User: The target is a DUF3213 domain-containing protein from Thermococci, possibly a single domain of it.

Target sequence: MIRIDFKFDNITPEEARRMQYKLAINLAVYRVFLNGYSKSGYIIFDESKLSREEILQMLEEFKPEIIREKTLTPDELIIESLSWKNIAAA

Starting minibinder, 65 residues: NSNSPASRQLKRNVIAFFESLVKRMREHPEDAAYLAMKYIGTDLPRDVVIGQLERIIAVLKKALA

The predicted pose of the binder on its target:
């Protein structure tokens, strides 16, 4: 599974919320967060079902820039799937 | 060390927790937004969050197999 972090040149908070939902319903996506105020976000996905090129094409109108790309282990997916408060409690 | 006894136990605990969370969101839909924000940190709708949690559960179960 891959995590990609983005910066966007052209996105509003409303557009970010709509695109976040569109990506979140994709069966290849484990986590997604898009912030229209900071113009940034990330996605965690199954690279065998969805390509980075397909993701970039969906985001094209927002002028995305990949800041970081990392392959995640299942343990790292756990960390990314919980709020920091619940990781500390567990 | 993703296959250590401690790492395997963590996966089992998280699987059990996420399965319980999915059950709570299904049985108590009025609480789903609260649970999703509190434990997952998301404002996505209930059915979307359940779908994401079930996909994560499947990955963790496969890693334990």
């Amino acid at each position: 599974m891959i995590r990609i972090d983005f910066k966007f040149d052209n996105i509003t908070p409303e557009e970010a919320r709509r695109m976040q939902y569109k990506l979140a319903i994709n069966l290849a996506v484990y986590r997604v967060f898009l912030n229209g105020y900071s113009k940034s976000g990330y996605i965690i996905f199954d690279e065998s079902k969805l390509s980075r090129e397909e993701i970039l094409q969906m985001l094209e109108e927002f002028k995305p820039e990949i800041i970081r790309e990392k392959t995640l282990t299942p343990d790292e997916l756990i960390i990314e799937s919980l709020s920091w408060k619940n990781i500390a409690a567990a | 060390n993703s296959n250590s006894p401690a790492s395997r136990q963590l996966k089992r605990n998280v699987i059990a927790f996420f399965e319980s969370l999915v059950k709570r969101m299904r049985e108590h839909p009025e609480d789903a937004a609260y649970l999703a924000m509190k434990y997952i940190g998301t404002d996505l709708p209930r059915d979307v969050v359940i779908g994401q949690l079930e996909r994560i559960i499947a990955v963790l179960k496969k890693a334990l197999a």

What does the site look like?

Model: It combines two helical patches, around target Ala24 and Ile78, with a strand carrying Tyr30 and Arg31 and nearby loops. The binder meets it with three helices and a connecting loop. All structures and outcomes here are computed, and none is confirmed by experiment.

User: The start is our working design, and each round tests a swap against the best so far. Does S7E bind more tightly?

Model: No, predicted binding is weaker. Ser7, in the binder's first helix, hydrogen-bonds to target Asp75, whereas Glu7 finds no stable partner. Replacing a hydroxyl donor with a negative charge probably suits that acidic neighbour poorly. Ser7 stays.

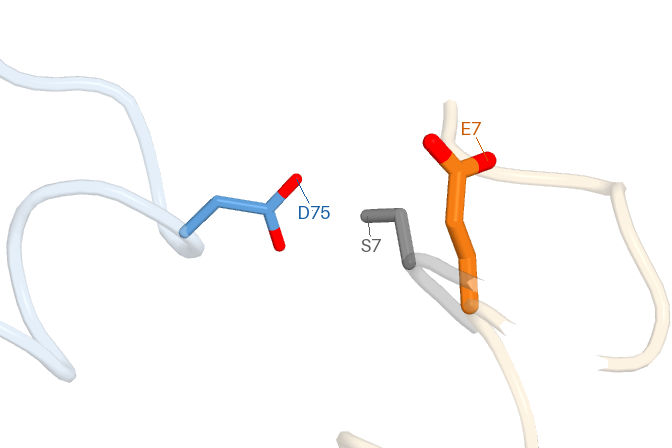
S7E beside target Asp75, with the old side chain gray, the new one orange and target residues blue. Only one of the repeated predictions is pictured each time, with dashes for its possible hydrogen bonds; the discussion ignores those that don't recur across predictions.

User: Would V14E compromise the hold?

Model: Yes, the model has it much weaker. In the first helix, Glu14 touches target Ile78 as Val14 does, but binder Lys38 and Tyr39 lose their contacts with target Asn86. A carboxylate against a hydrophobic side chain is likely costly, and the swap is dropped.

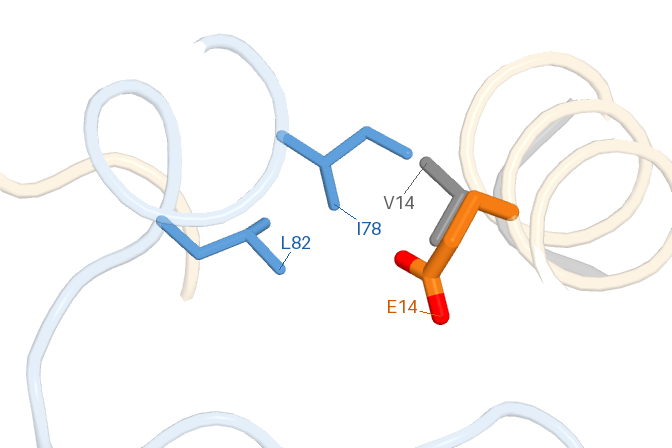
V14E with target Ile78 and Leu82.

User: Does L44Y reduce how well the binder holds on?

Model: Yes, the predicted hold falls sharply. Binder loop residue Leu44 rests against target Gln20, Tyr21 and Ala24. Tyrosine gives up Tyr21 and adds hydrogen bonds to target Gln20 and the Val32 backbone, while binder Lys38 loses its backbone bond to target Asn86. The ring may be too bulky here. Leu44 stays.

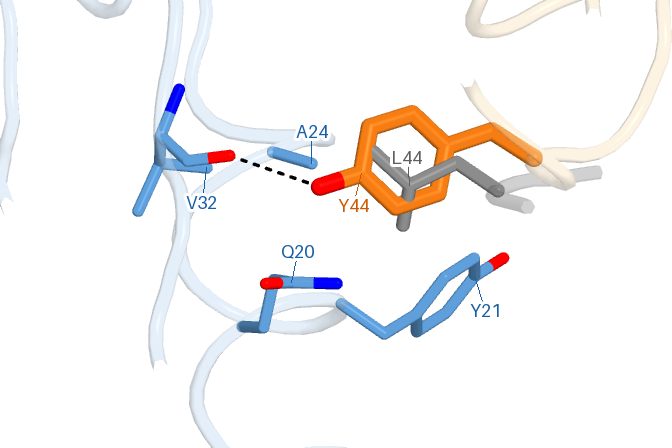
L44Y with target Gln20, Tyr21, Ala24 and Val32.

User: Does S2E favour or disfavour binding?

Model: It strongly favours predicted binding. Ser2, in the binder's opening loop, only grazes target Asp75. Glu2 lies against target Thr73 and Asp75, hydrogen-bonding to the former and to the latter's backbone. These bonds apparently outweigh the nearby negative charge of Asp75. The working design now carries Glu2.

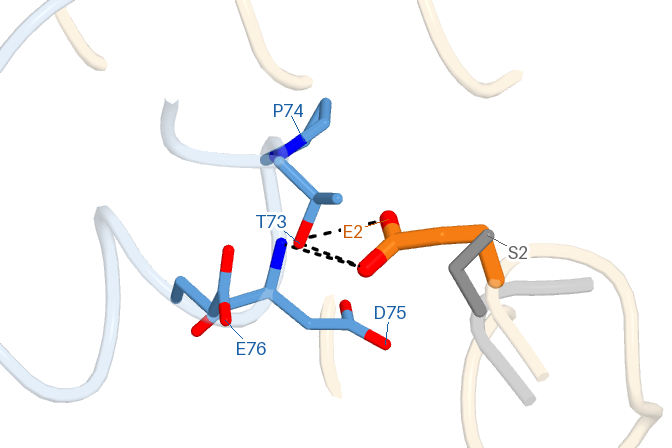
S2E with target Thr73, Pro74, Asp75 and Glu76.

User: Characterise the binding outcome of E2N.

Model: Binding is impaired in the prediction. Binder Asn2 still touches target Asp75 but makes neither of glutamate's hydrogen bonds. The shorter, neutral side chain may lack the reach or charge for them, so Glu2 stays.

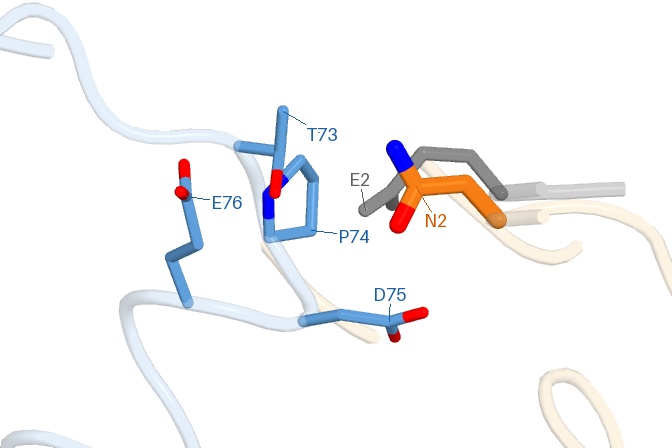
E2N with target Thr73, Pro74, Asp75 and Glu76.

User: With Glu2 in place, will the target be bound less tightly after L44Y?

Model: Yes, far less tightly, by prediction. Binder Tyr44 keeps leucine's contacts with target Gln20 and Ala24 and again bonds to the Val32 backbone. However, hydrogen bonds disappear from binder Asp43 to target Gln20 and from binder Arg55 to the target Ala24 backbone. In both rounds the ring seems to gain its bond at the expense of others. Leu44 remains.

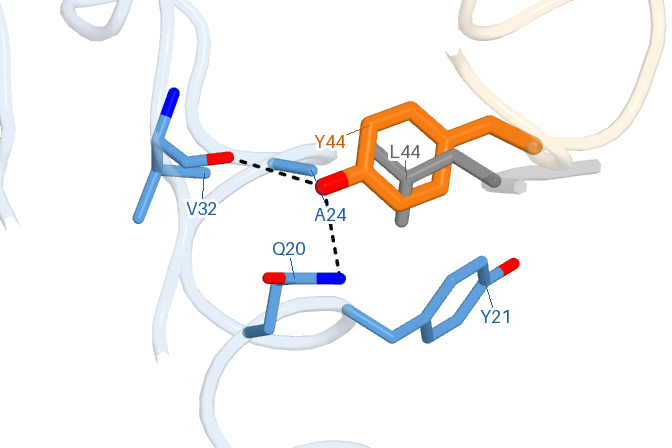
L44Y with target Gln20, Tyr21, Ala24 and Val32.

User: Does the A32H variant bind more tightly than the working design?

Model: No, computed binding is weaker. Neither alanine nor histidine at this position in the binder's second helix makes lasting contact with the target. Binder Asp43 loses its hydrogen bond to target Gln20, but the contacts do not explain why. Ala32 stays.

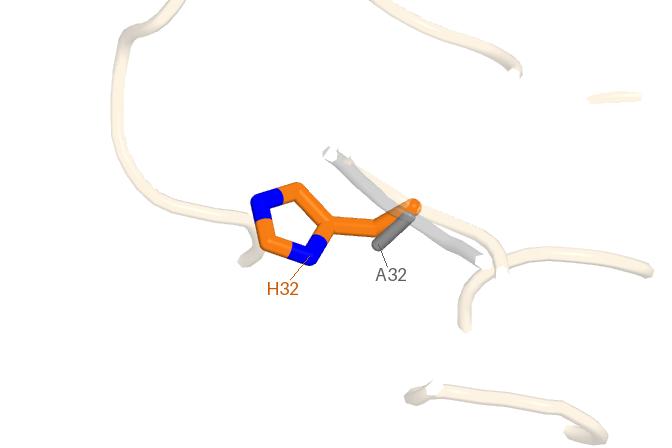
A32H, with no target residue close enough to draw.

User: Would K11F compromise the hold?

Model: Yes, a large loss is predicted. Lys11, in the binder's first helix, forms a salt bridge with target Asp75. Phenylalanine lies against target Pro74, Asp75 and Ile78 but cannot pair with the charge, and binder Glu2 loses its hydrogen bonds too. Nonpolar contact seems a poor substitute for this polar network. Lys11 stays.

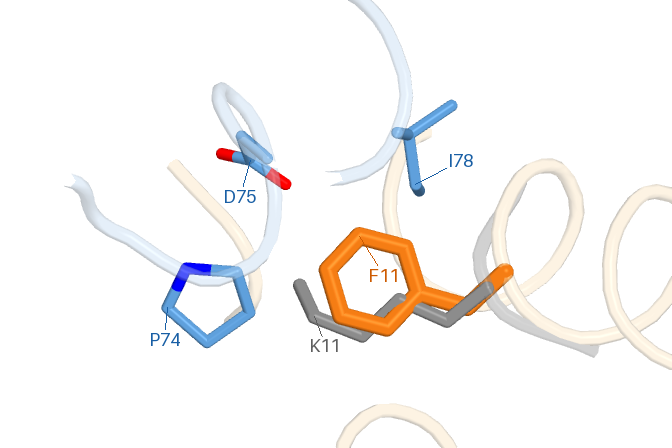
K11F with target Pro74, Asp75 and Ile78.

User: Does E2W reduce the binder's hold?

Model: Yes, the modelled hold is greatly reduced. Binder Trp2 merely brushes target Asp75, without glutamate's bonds to Thr73 and the Asp75 backbone. Taken with serine and asparagine, this suggests that the position needs a well-placed acceptor more than size. Glu2 is kept.

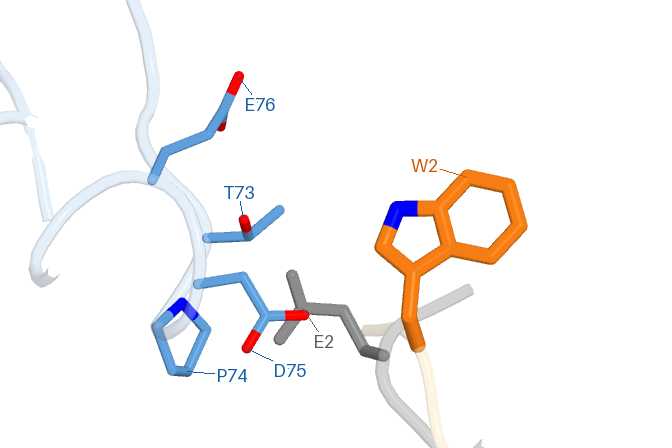
E2W with target Thr73, Pro74, Asp75 and Glu76.

User: Comment on whether V14A favours or disfavours binding.

Model: It favours binding in the model. Binder Ala14 retains valine's contact with target Ile78, while binder Leu10 and Phe17 gain contacts with target Asp75 and Leu82, respectively. A small nonpolar residue may let the first helix settle in a way that valine and glutamate do not. Ala14 joins the working design.

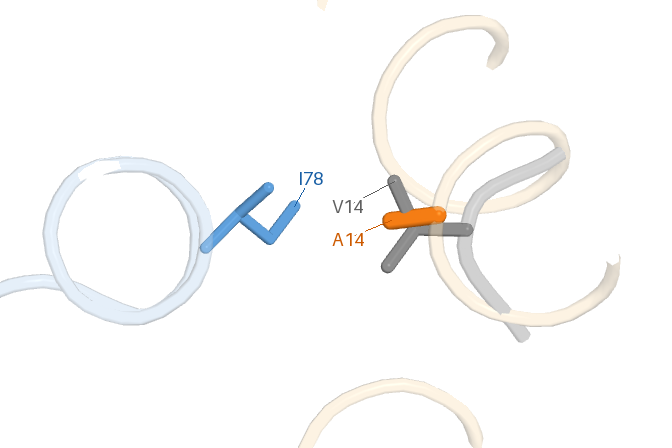
V14A with target Ile78.

User: What is the binding outcome of I40L?

Model: Predicted binding improves. In the binder's second helix, both residues make the same backbone hydrogen bond to target Arg31, so the contacts leave the gain unexplained. Leu40 is carried forward with Glu2 and Ala14.

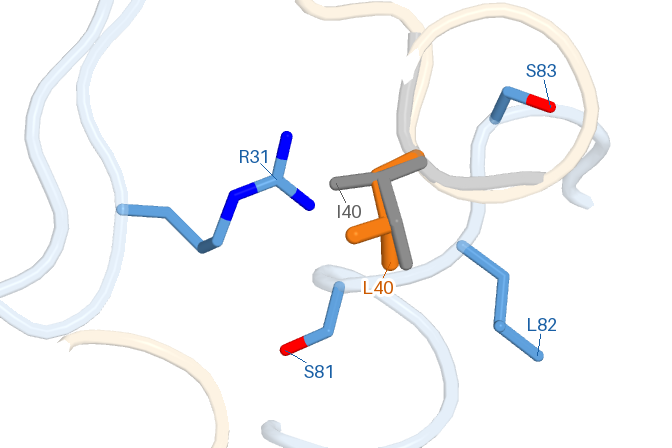
I40L with target Arg31, Ser81, Leu82 and Ser83.

User: Will the target be bound less tightly after R55L?

Model: Yes, it is expected to be bound far less tightly. Arg55, in the binder's third helix, hydrogen-bonds to the target backbone at Ala24 and Val29 and leans on Leu27 and Tyr30. Leucine touches target Met1 and Tyr30, but its side chain donates no hydrogen bonds. Binder Gln52 gains a bond to the target Tyr30 backbone, yet binder Tyr39 and Leu40 lose their backbone bonds, and binder Leu10 leaves target Asp75. Arginine probably anchors the wider interface, and it stays.

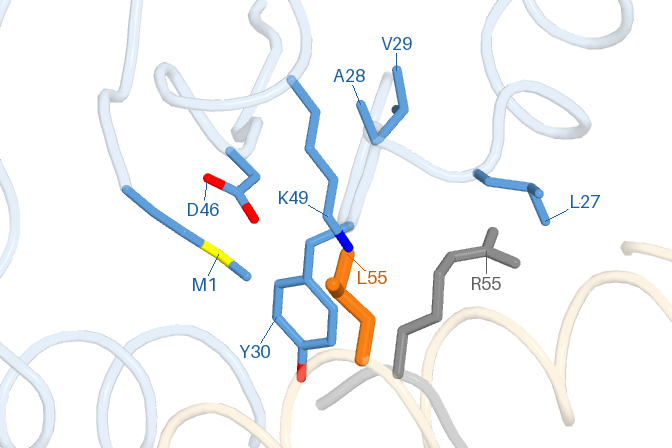
R55L with nearby target residues, including Met1, Leu27, Val29 and Tyr30.

User: Does M37Q make the binder bind more tightly?

Model: No, predicted binding is essentially unchanged. Met37, in the binder's second helix, only skims target Ser83, and glutamine has no persistent contact, so there seems little to lose. The working design keeps Met37.

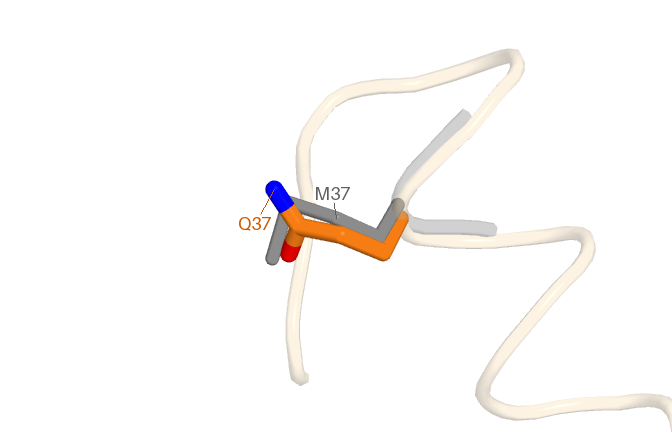
M37Q, with no target residue near enough to show.

User: Would L10H be likely to compromise the hold?

Model: Unlikely; the computed hold is about the same. Leu10, in the binder's first helix, meets target Asp75 and Ile78. Histidine keeps only the Ile78 contact, which may be enough. Leu10 stays.

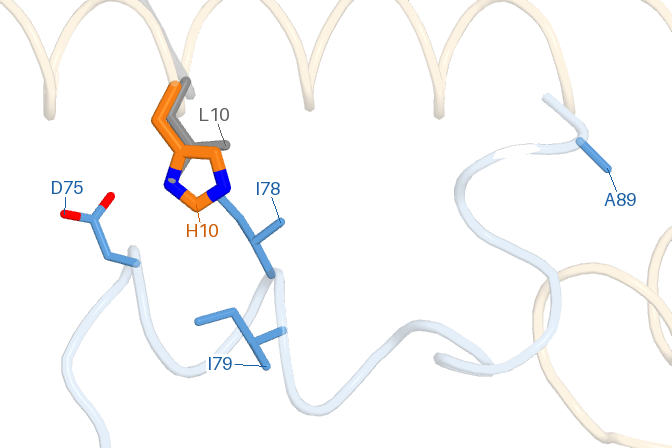
L10H with target Asp75, Ile78, Ile79 and Ala89.

User: Does L40P reduce how well the binder holds on?

Model: Yes, the predicted hold drops steeply. Binder Pro40 keeps the backbone bond to target Arg31 and adds contacts with Trp84 and Ile87. Binder Tyr39 now touches target Arg31 but loses its main-chain bond with target Ser83, and binder Gln52 leaves target Tyr30. Unlike leucine or isoleucine, proline constrains the backbone with a ring, which may distort this part of the second helix. Leu40 stays.

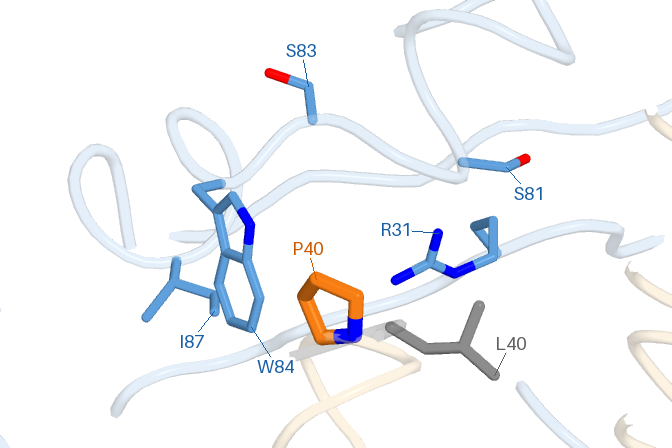
L40P with target Arg31, Ser81, Ser83, Trp84 and Ile87.

User: Does Q52M favour or disfavour binding?

Model: It does neither in the prediction. Gln52, in the binder's third helix, rests against target Tyr30. Methionine meets target Ala24 and Arg31 instead, while binder Val59 loses touch with target Met1. The changes appear to cancel, and Gln52 stays.

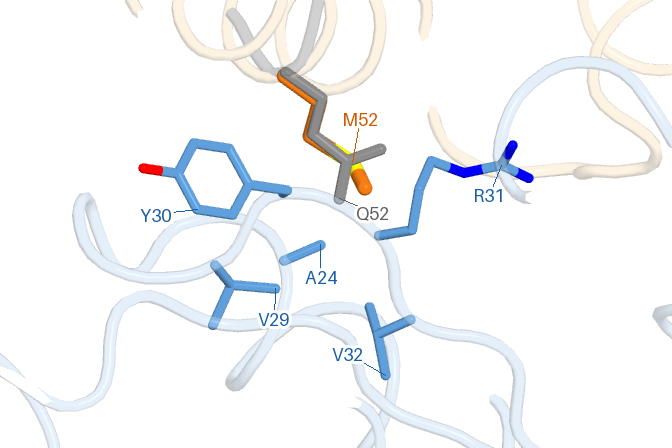
Q52M with target Ala24, Val29, Tyr30, Arg31 and Val32.

User: Characterise the binding outcome of Q52N.

Model: Modelled binding is about unchanged. Binder Asn52 keeps the contact with target Tyr30 and adds hydrogen bonds to the target backbone at Ala24 and Val29. Binder Arg55 already bonds to those residues, which may limit the benefit. Gln52 is retained.

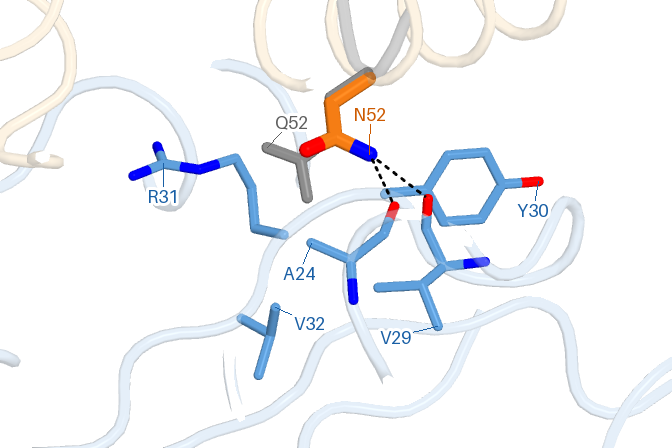
Q52N with target Ala24, Val29, Tyr30, Arg31 and Val32.

User: Which design is best overall?

Model: The one carrying S2E, V14A and I40L. Its predicted binding is far better than the start's, and its interface is modelled with confidence.

Final sequence: NENSPASRQLKRNAIAFFESLVKRMREHPEDAAYLAMKYLGTDLPRDVVIGQLERIIAVLKKALA

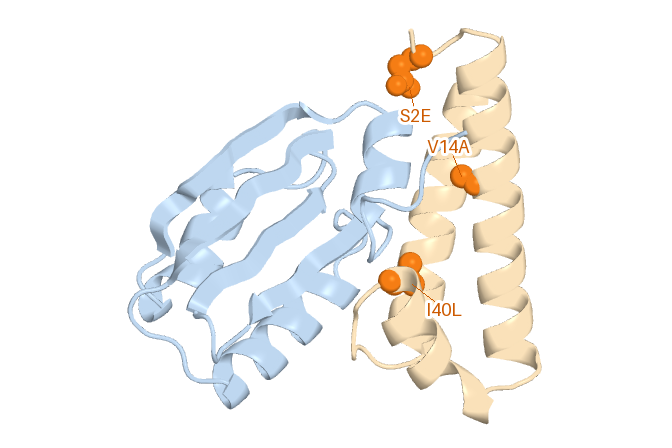
The final complex, with the target pale blue, the binder pale orange and side chains that differ from the start as orange spheres.

User: What does this target want from a binder?

Model: Around target Thr73 and Asp75, the predictions favour polar binder residues: Glu2 as a hydrogen-bond acceptor, Ser7 as a donor and Lys11 as a positive charge. Against target Ile78, they favour small, nonpolar Ala14. Around target Ala24, they favour Leu44 for nonpolar contact and Arg55 for bonds to the target backbone. They also prefer leucine at binder position 40, with the backbone bonds from binder Tyr39 and Leu40 to target Ser83 and Arg31 intact.

Binder positions 10, 37 and 52 tolerate the swaps tried. The predictions disfavour glutamate at 7 or 14, the aromatic rings tried at 2, 11 and 44, shorter polar residues at 2, histidine at 32, proline at 40 and leucine at 55. In these models, new contacts do not pay when they cost established hydrogen bonds.